# Tuning a minibinder against a Ruminococcus arylesterase

The starting design is an 84-residue helical minibinder that settles into no reliable position on its target, an arylesterase from Ruminococcus. Nothing here comes from measurement: every structure and outcome is a prediction.

Target sequence: MKRILVFGDSNTWGFDPERFDRYPEEVRWTSLLQNDLSNDALILEEGLNGRTTAFDDPGCAGRNGLAALPAILEANQPLDAAVIMLGTNDCKSVFHATSEQITAGMEKCLTKILDYVSAENILLISPFYLGEAALNFGNDERSLAVSRELKEAYKALSDKYGTAFLAASDVTEAGKVDGQHLTPEGHRALYEAVLKVMKKRL

Starting design: REYPDTYDAMKEDVIETAERYERGEADAAALIKALNNFAGAVIDGVKVDDPELLGHLRALAESENPALRKRARLLLRYRERQNR

Predicted structure:
């Protein structure tokens, strides 16, 4: 049975912004992936609301993805593959981040994962673009602009390290409720895209 | 203690705007925007535990304004889930 780490934020955890709760298992792309791969792989889900690539959030401890990775990687080894999707929360106005800073944080996350998983078995996912409603949820116009820059930046990063790459913006968009979370349809679209990439590597 | 004031500022904005709303010095749209900004922090794991904030949220949960009522009740529900 292959062991696949899935490391991400609220869009990996499965946050439903209409209910302020987690989507049911049958909706979440990580659960759909586990069900489809059931006898071939174990999905080790590590989604956390508010997780960043490498920014400390002093108002909400434990959200620095880079800081969390060493313990998660060690606890879940051996790993055959990894999927990482982060950067949405890094765009928030509180961080004042550029796409270059966010990408540098993701690069550090990738180098930690590379200690446990070969590059060809890592899937780097650039997050979808922030929608206009996100302006009411801790984002500003720069946040929206930066979110649109991550696809090309993460593609270049993926090429640099030889990872697999998927742009979530190519298969889904942020839900209109808050401009930053997947809809049930978005979860299904992401699941189908991730499954296609990951089956080639199992 | 090294907390940035940004999430505390969002909380304070809700409290101050709720007080101004109660005095007729702010409209419902301003208070809804403050609640939505704070909701972003709550999604990220910021606790809804300040007694003054909770007092305002409980009052707004009984507001005649449907949008304010809905937002306040949602934040109070999320607080209950944070405490499990």
């Amino acid at each position: 049975m292959k062991r696949i780490l899935v490391f991400g934020d609220s869009n990996t955890w499965g946050f439903d912004p209409e209910r302020f709760d987690r989507y049911p298992e049958e909706v979440r792309w990580t659960s759909l992936l586990q069900n489809d791969l059931s006898n071939d792989a174990l999905i080790l889900e590590e989604g956390l609301n508010g997780r960043t690539t490498a920014f400390d959030d002093p108002g909400c401890a434990g959200r620095n993805g880079l800081a969390a990775l060493p313990a998660i990687l060690e606890a879940n080894q051996p790993l055959d593959a990894a999927v990482i999707m982060l950067g949405t929360n890094d765009c928030k106005s509180v961080f004042h981040a550029t796409s270059e800073q966010i990408t540098a944080g993701m690069e550090k996350c990738l180098t930690k994962i590379l200690d446990y998983v070969s590059a060809e078995n890592i899937l780097l996912i650039s997050p979808f673009y922030l929608g206009e409603a996100a302006l009411n949820f801790g984002n500003d116009e720069r946040s929206l602009a930066v979110s649109r820059e991550l696809k090309e930046a993460y593609k270049a990063l993926s090429d640099k390290y030889g990872t697999a790459f998927l742009a979530a913006s190519d298969v889904t968009e942020a839900g209109k409720v808050d401009g930053q979370h997947l809809t049930p349809e978005g979860h299904r679209a992401l699941y189908e895209a991730v499954l296609k990439v990951m089956k080639k590597r199992l | 203690r090294e907390y940035p004031d940004t999430y505390d500022a969002m909380k304070e904005d809700v409290i101050e705007t709720a007080e101004r709303y109660e005095r007729g010095e702010a409209d419902a749209a301003a208070l809804i925007k403050a609640l939505n900004n704070f909701a972003g922090a709550v999604i990220d794991g910021v606790k809804v535990d300040d007694p003054e904030l909770l007092g305002h949220l409980r009052a707004l949960a009984e507001s005649e304004n449907p949008a304010l009522r809905k937002r306040a009740r949602l934040l109070l529900r999320y607080r209950e889930r944070q405490n499990r």

## Trial 1

D to E at binder position 5: keep or toss, binding-wise? Either, since predicted binding is about the same. The mutation lengthens an acidic loop side chain while preserving its charge, and E5 only grazes target V94. The starting design remains the running best.

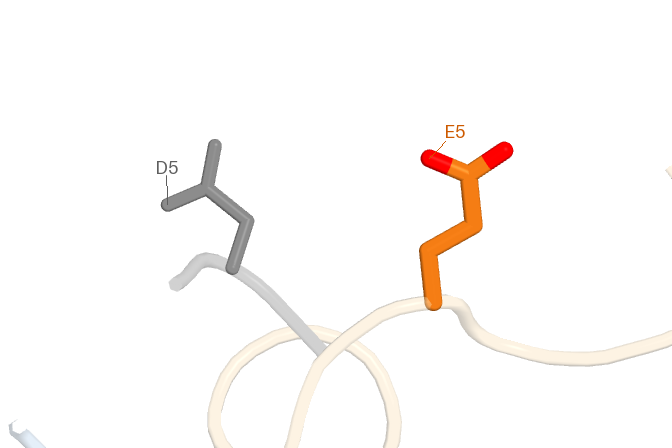
D to E at position 5, with the old side chain gray, the new one orange, and no target residue near enough to appear in blue. The close-ups each come from a single predicted structure, whose polar contacts are dashed; the discussion ignores those that don't recur across predictions.

## Trial 2

Does L to N at binder position 75 reduce affinity for the target? Yes, predicted affinity seems to decrease. A hydrophobic side chain in the fourth helix becomes polar, which may cost useful packing, but neither version docks reliably enough to tell. L75 stays.

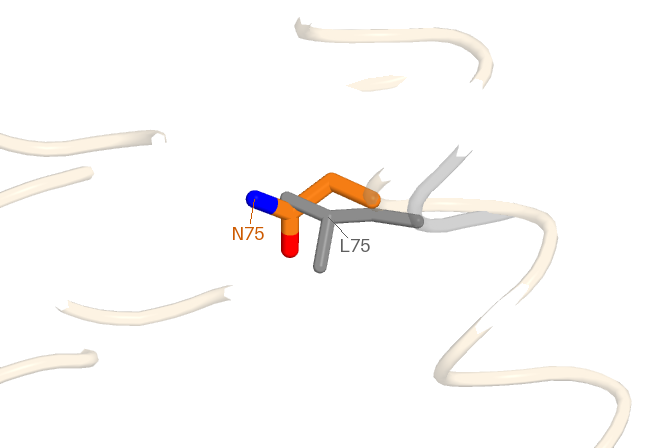
L to N at position 75, with no target residue close enough to draw.

## Trial 3

True or false: G to W at binder position 45 strengthens binding. False; modelled binding gets weaker. Tryptophan adds bulk to a loop and removes glycine's backbone freedom. Either could hurt, though the placement is too uncertain for contacts to explain the result. G45 stays.

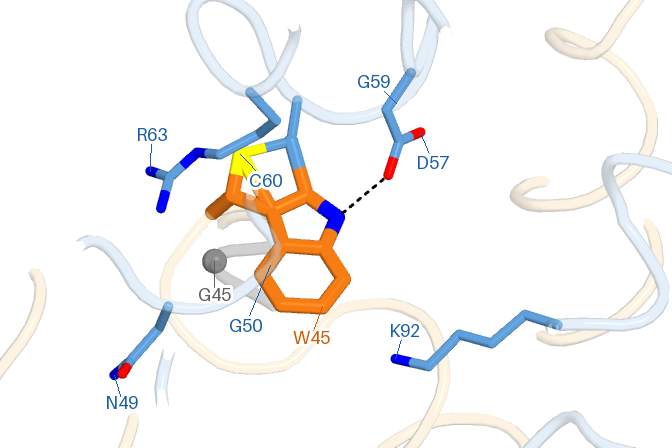
G to W at position 45, beside target N49, G50, D57, G59, C60, R63 and K92.

## Trial 4

Is A to Y at binder position 39, together with D to L at position 44, harmful or helpful? Harmful, apparently, to predicted binding. The second helix gains a large ring and loses a negative charge. The binder still finds no dependable position, and neither mutation can be singled out. Both are dropped.

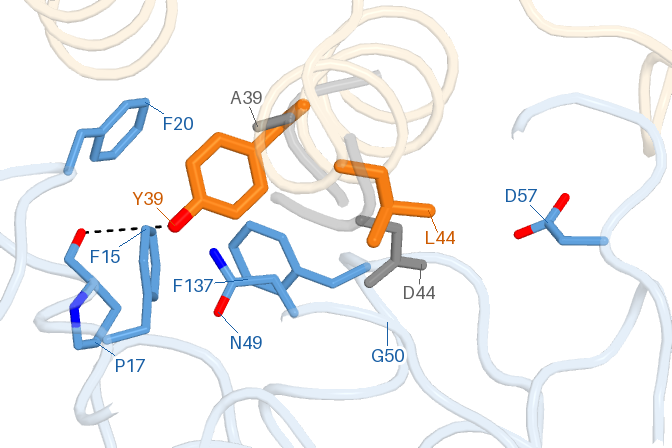
A to Y at position 39 and D to L at position 44, near target F15, F20, N49, G50 and D57.

## Trial 5

Do D to E at binder position 5 and E to R at position 19 weaken or strengthen binding? They strengthen it greatly in the prediction, and the pair becomes the running best.

Where the placement was uncertain before, binder E5 now brushes target V94 and H96. Binder R19, in the first helix, makes no lasting contact with the target. Since E5 alone made little difference, the charge reversal at 19 appears to matter, by itself or with E5. It might act through the binder's fold or overall charge, but the contacts don't say.

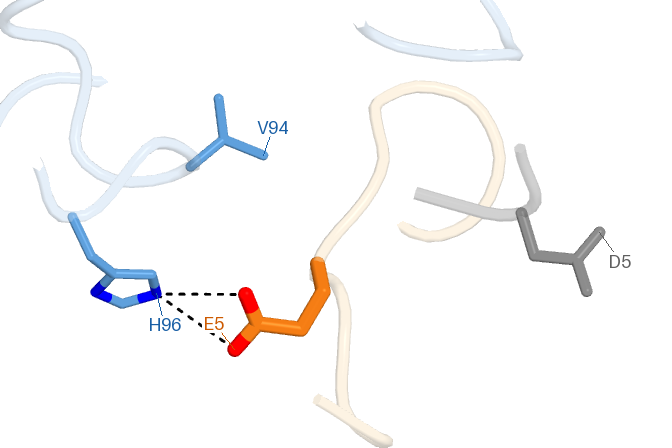
D to E at position 5, beside target V94 and H96.

## Trial 6

T to H at binder position 6: keep or toss? Toss; predicted binding worsens. In the loop before the first helix, T6 rests against target P58, whereas H6 holds no steady contact.

Neighboring binder Y7 loses its backbone hydrogen bond to target D57 and its packing against D57 and V94. Binder D44 also ends up near the like charge of target D57. The larger histidine may unseat this end of the binder.

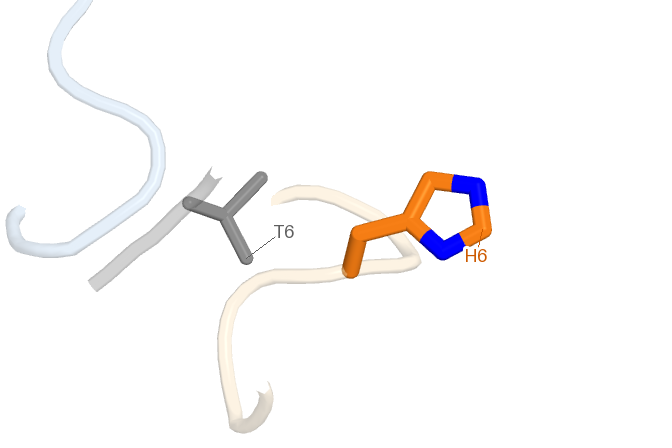
T to H at position 6, with no target residue within drawing range.

## Trial 7

Do T to S at binder position 6 and Q to F at position 82 reduce affinity? No, computed affinity seems to increase, and both mutations join the running best.

S6 gives up threonine's contact with target P58 and lightly touches D57 and V94. In the fourth helix, Q82 only skimmed target F20, while F82 lies against target W13 and D21. A phenyl ring plausibly suits the broad aromatic surface of a tryptophan.

The whole binder also shifts. Its Y3 meets target D140, its N37 hydrogen-bonds to the backbone of target G138, and its N36 trades target N136 for F137. Binder M10 leaves target V94. With so much moving, neither mutation can take sole credit.

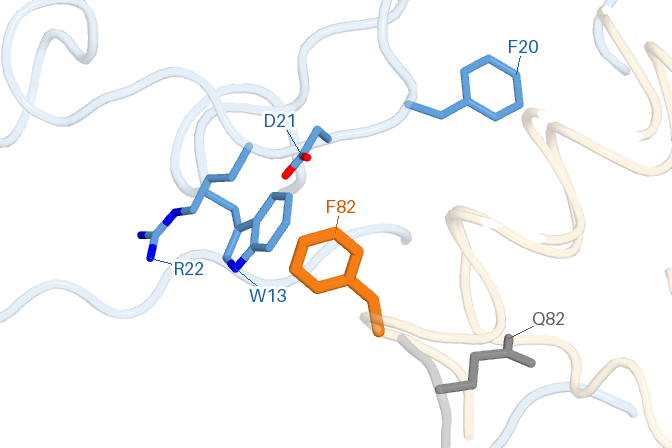
Q to F at position 82, among target W13, F20, D21 and R22.

## Trial 8

True or false: D to L at binder position 44, on its own, strengthens binding. False; predicted binding gets far weaker, so D44 stays.

From the second helix, D44 sits against target G50, makes a backbone hydrogen bond with R63 and forms a salt bridge with K92. Leucine keeps the backbone bond and touches target N49 and C60, but cannot pair with the lysine. Binder Y3 also loses target D140, and binder Y7 rearranges around target D57 and G59. The likely lesson is that hydrophobic contact cannot replace this charge pair.

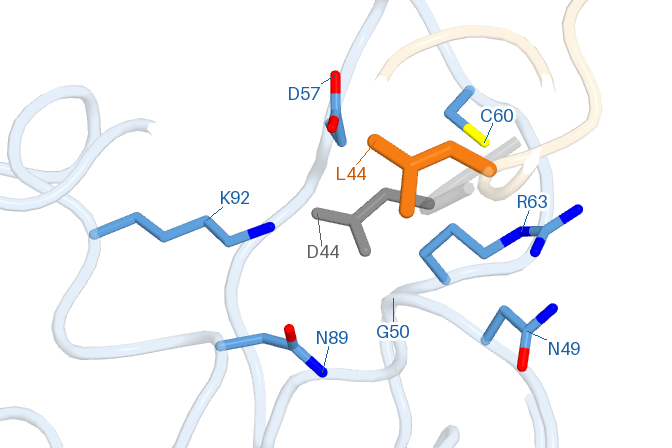
D to L at position 44, surrounded by target N49, G50, D57, C60, R63, N89 and K92.

## Trial 9

Is G to A at binder position 40 harmful or helpful? Helpful, apparently: modelled binding improves, and A40 enters the running best. G40, in the second helix, only grazes target K92, while alanine nestles against target F137. The added methyl group probably fills a small gap beside that ring, and alanine also favors helices more than glycine does.

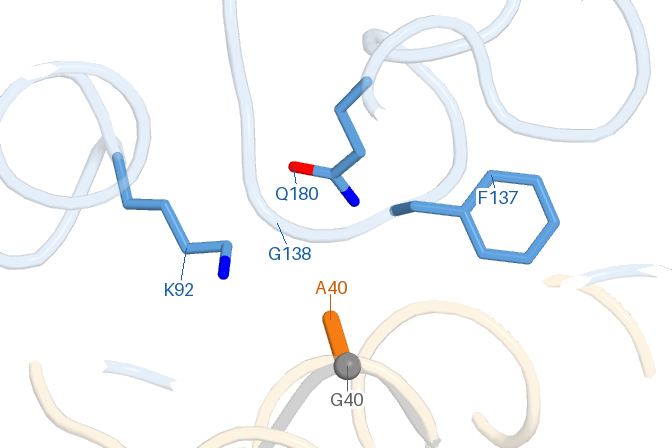
G to A at position 40, near target K92, F137, G138 and Q180.

## Trial 10

Do E to R at binder position 5 and R to F at position 81 weaken or strengthen binding? They sharply weaken predicted binding and are discarded.

Beforehand, loop residue E5 brushes target V94, and R81 in the fourth helix forms a salt bridge with target D21. Afterward, the binder has no reliable placement. Phenylalanine cannot make that bridge, which is a plausible cause, but the charge reversal at 5 may contribute too.

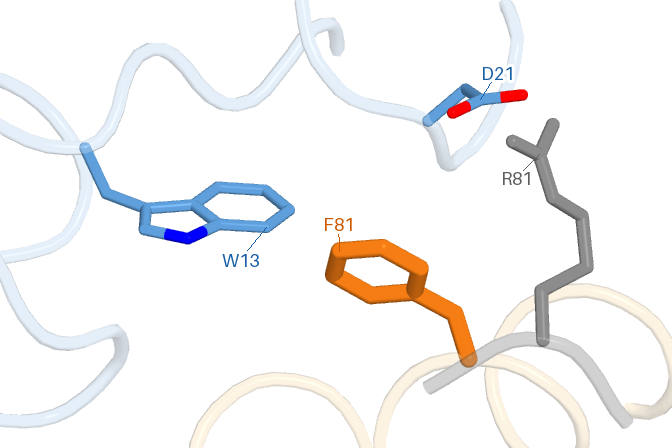
R to F at position 81, laid onto the earlier pose beside target W13 and D21.

## Trial 11

I to R at binder position 43 with D to S at position 44: keep or toss? Toss; computed binding worsens greatly, and the docking becomes uncertain.

In the second helix, I43 fits against target F15, F20 and N49, a largely hydrophobic site that probably suits a long, charged arginine poorly. Serine at 44, like leucine earlier, lacks the charge to pair with target K92. Either loss could be responsible.

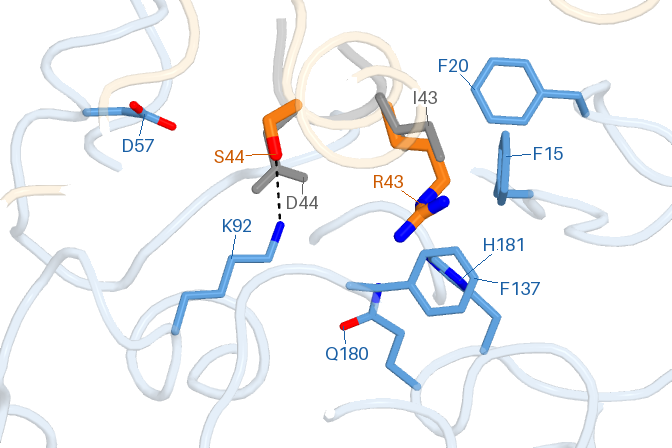
I to R at position 43 and D to S at position 44, near target F15, F20, D57, K92 and F137.

## Trial 12

Do A to G at binder position 41 and N to Q at position 83 reduce affinity? No, predicted affinity seems steady, and the running best is unchanged.

Neither position, one in the second helix and one in the final loop, engages the target steadily before or after. Binder I43 gains target H181, while binder Y7, R71 and L74 lose contacts with target D57, F20 and R19, respectively, with little net effect.

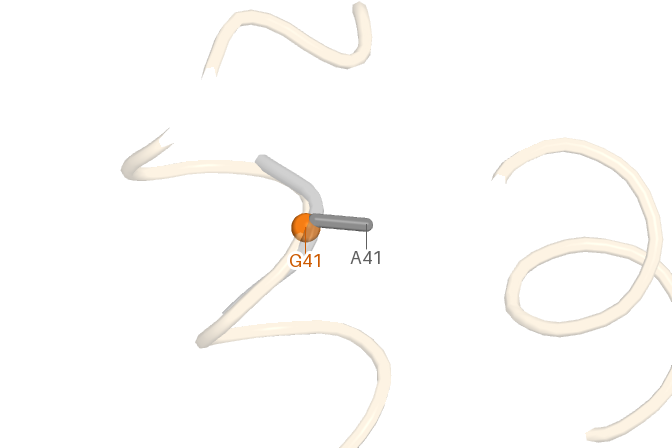
A to G at position 41, with no target residue near enough to show.

## Trial 13

True or false: K to E at binder position 11 strengthens binding. False; modelled binding is essentially unchanged. Neither side chain reaches the target consistently from this spot in the first helix, which may be why reversing the charge matters so little. K11 stays.

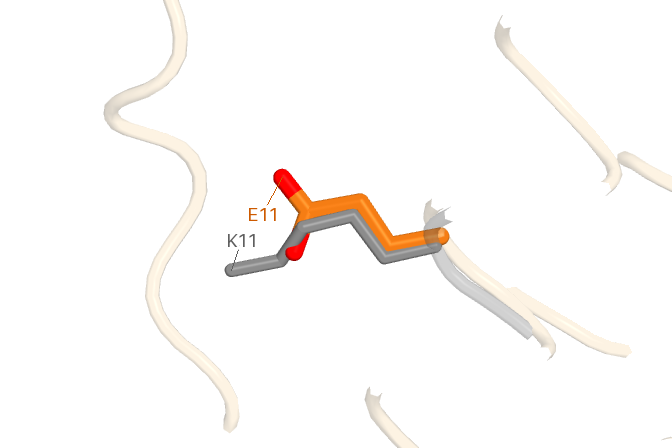
K to E at position 11, with no target residue close enough to include.

## Trial 14

Is L to M at binder position 74, together with Y to N at position 78, harmful or helpful? Very harmful, apparently, to predicted binding, so neither is kept.

Both sit in the fourth helix. L74 contacts target R19 and F20, while methionine retains only F20. Y78 lies against target F15 and F20 and hydrogen-bonds to N49. Asparagine still touches F20 and bonds to its backbone, but loses F15 and N49.

Binder V42 and F82 pick up contacts with the target's phenylalanines, while binder R71 leaves target F20 and binder F82 leaves target D21. Losing tyrosine's ring and reach may be the main cost, though the mutations are not tested separately.

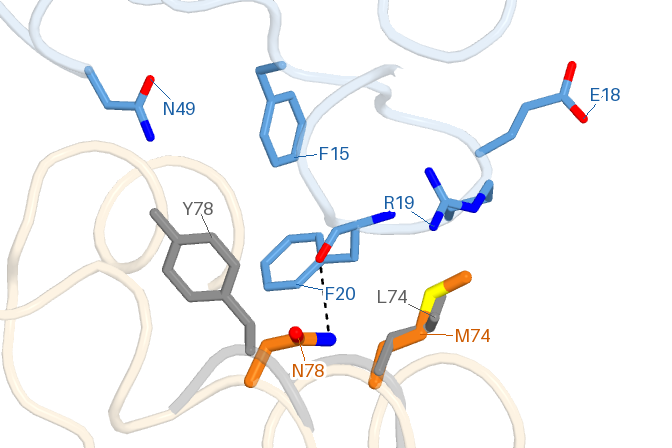
L to M at position 74 and Y to N at position 78, beside target F15, E18, R19, F20 and N49.

## Trial 15

Do N to F at binder position 36 and I to T at position 43 weaken or strengthen binding? They weaken it severely in the prediction and are dropped.

In the second helix, N36 rests against target F137, and I43 against target F15, F20 and N49. The variant no longer docks dependably. Phenylalanine may crowd position 36, or the smaller, more polar threonine may cover the target's rings poorly.

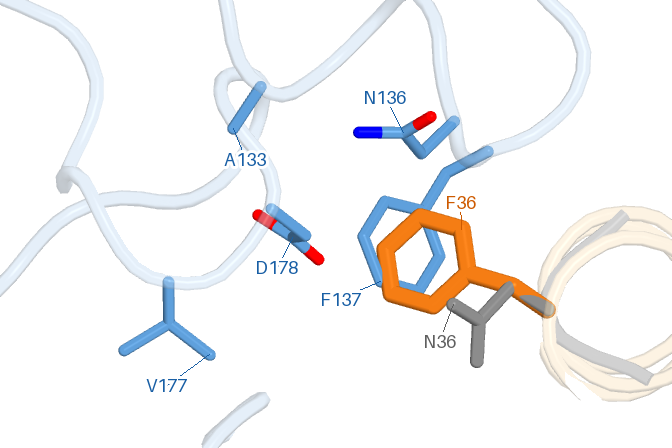
N to F at position 36, laid onto the earlier pose near target A133, N136, F137, V177 and D178.

## What this target wants

The overall best design comes from trial 9. It carries E5, S6, R19, A40 and F82, has a confidently modelled interface, and is predicted to bind far better than the start.

Final design: REYPESYDAMKEDVIETARRYERGEADAAALIKALNNFAAAVIDGVKVDDPELLGHLRALAESENPALRKRARLLLRYRERFNR

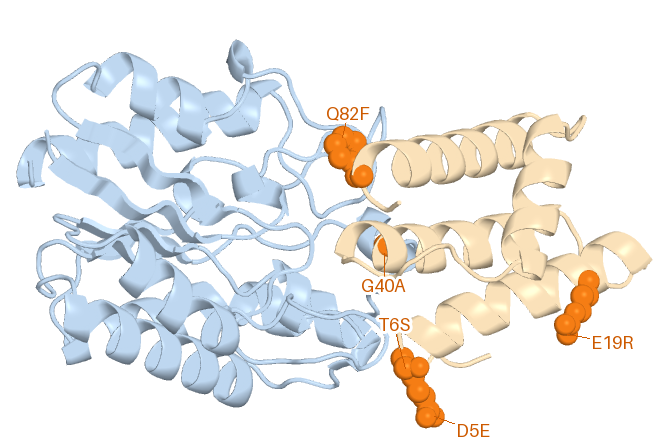
The final complex, with the target pale blue, the binder pale orange, and side chains that differ from the start as orange spheres.

The predictions favor hydrophobic cover for target F15 and F20, supplied by the binder's second and fourth helices. Binder I43 and Y78 contact both rings, while A39, R71, L74 and L75 gather around F20. Nearby, the models favor aromatic binder F82 against target W13 and a small methyl group, binder A40, against target F137.

They also favor retaining the polar anchors: acidic binder D44 for target K92, basic binder R81 for target D21, and binder Y78's hydroxyl for target N49. Binder Y7, N37 and R77 add hydrogen bonds to target D57, G138 and R19, respectively. Away from direct contact, arginine at binder position 19 is favored alongside E5, for reasons that remain unclear.

Among single mutations, the predictions argue most strongly against replacing the binder's acid at 44 with leucine, and also against histidine at 6, asparagine at 75 and tryptophan at 45. From paired mutations alone, they suggest avoiding polar replacements for binder I43 or Y78 and preserving the charge on binder R81.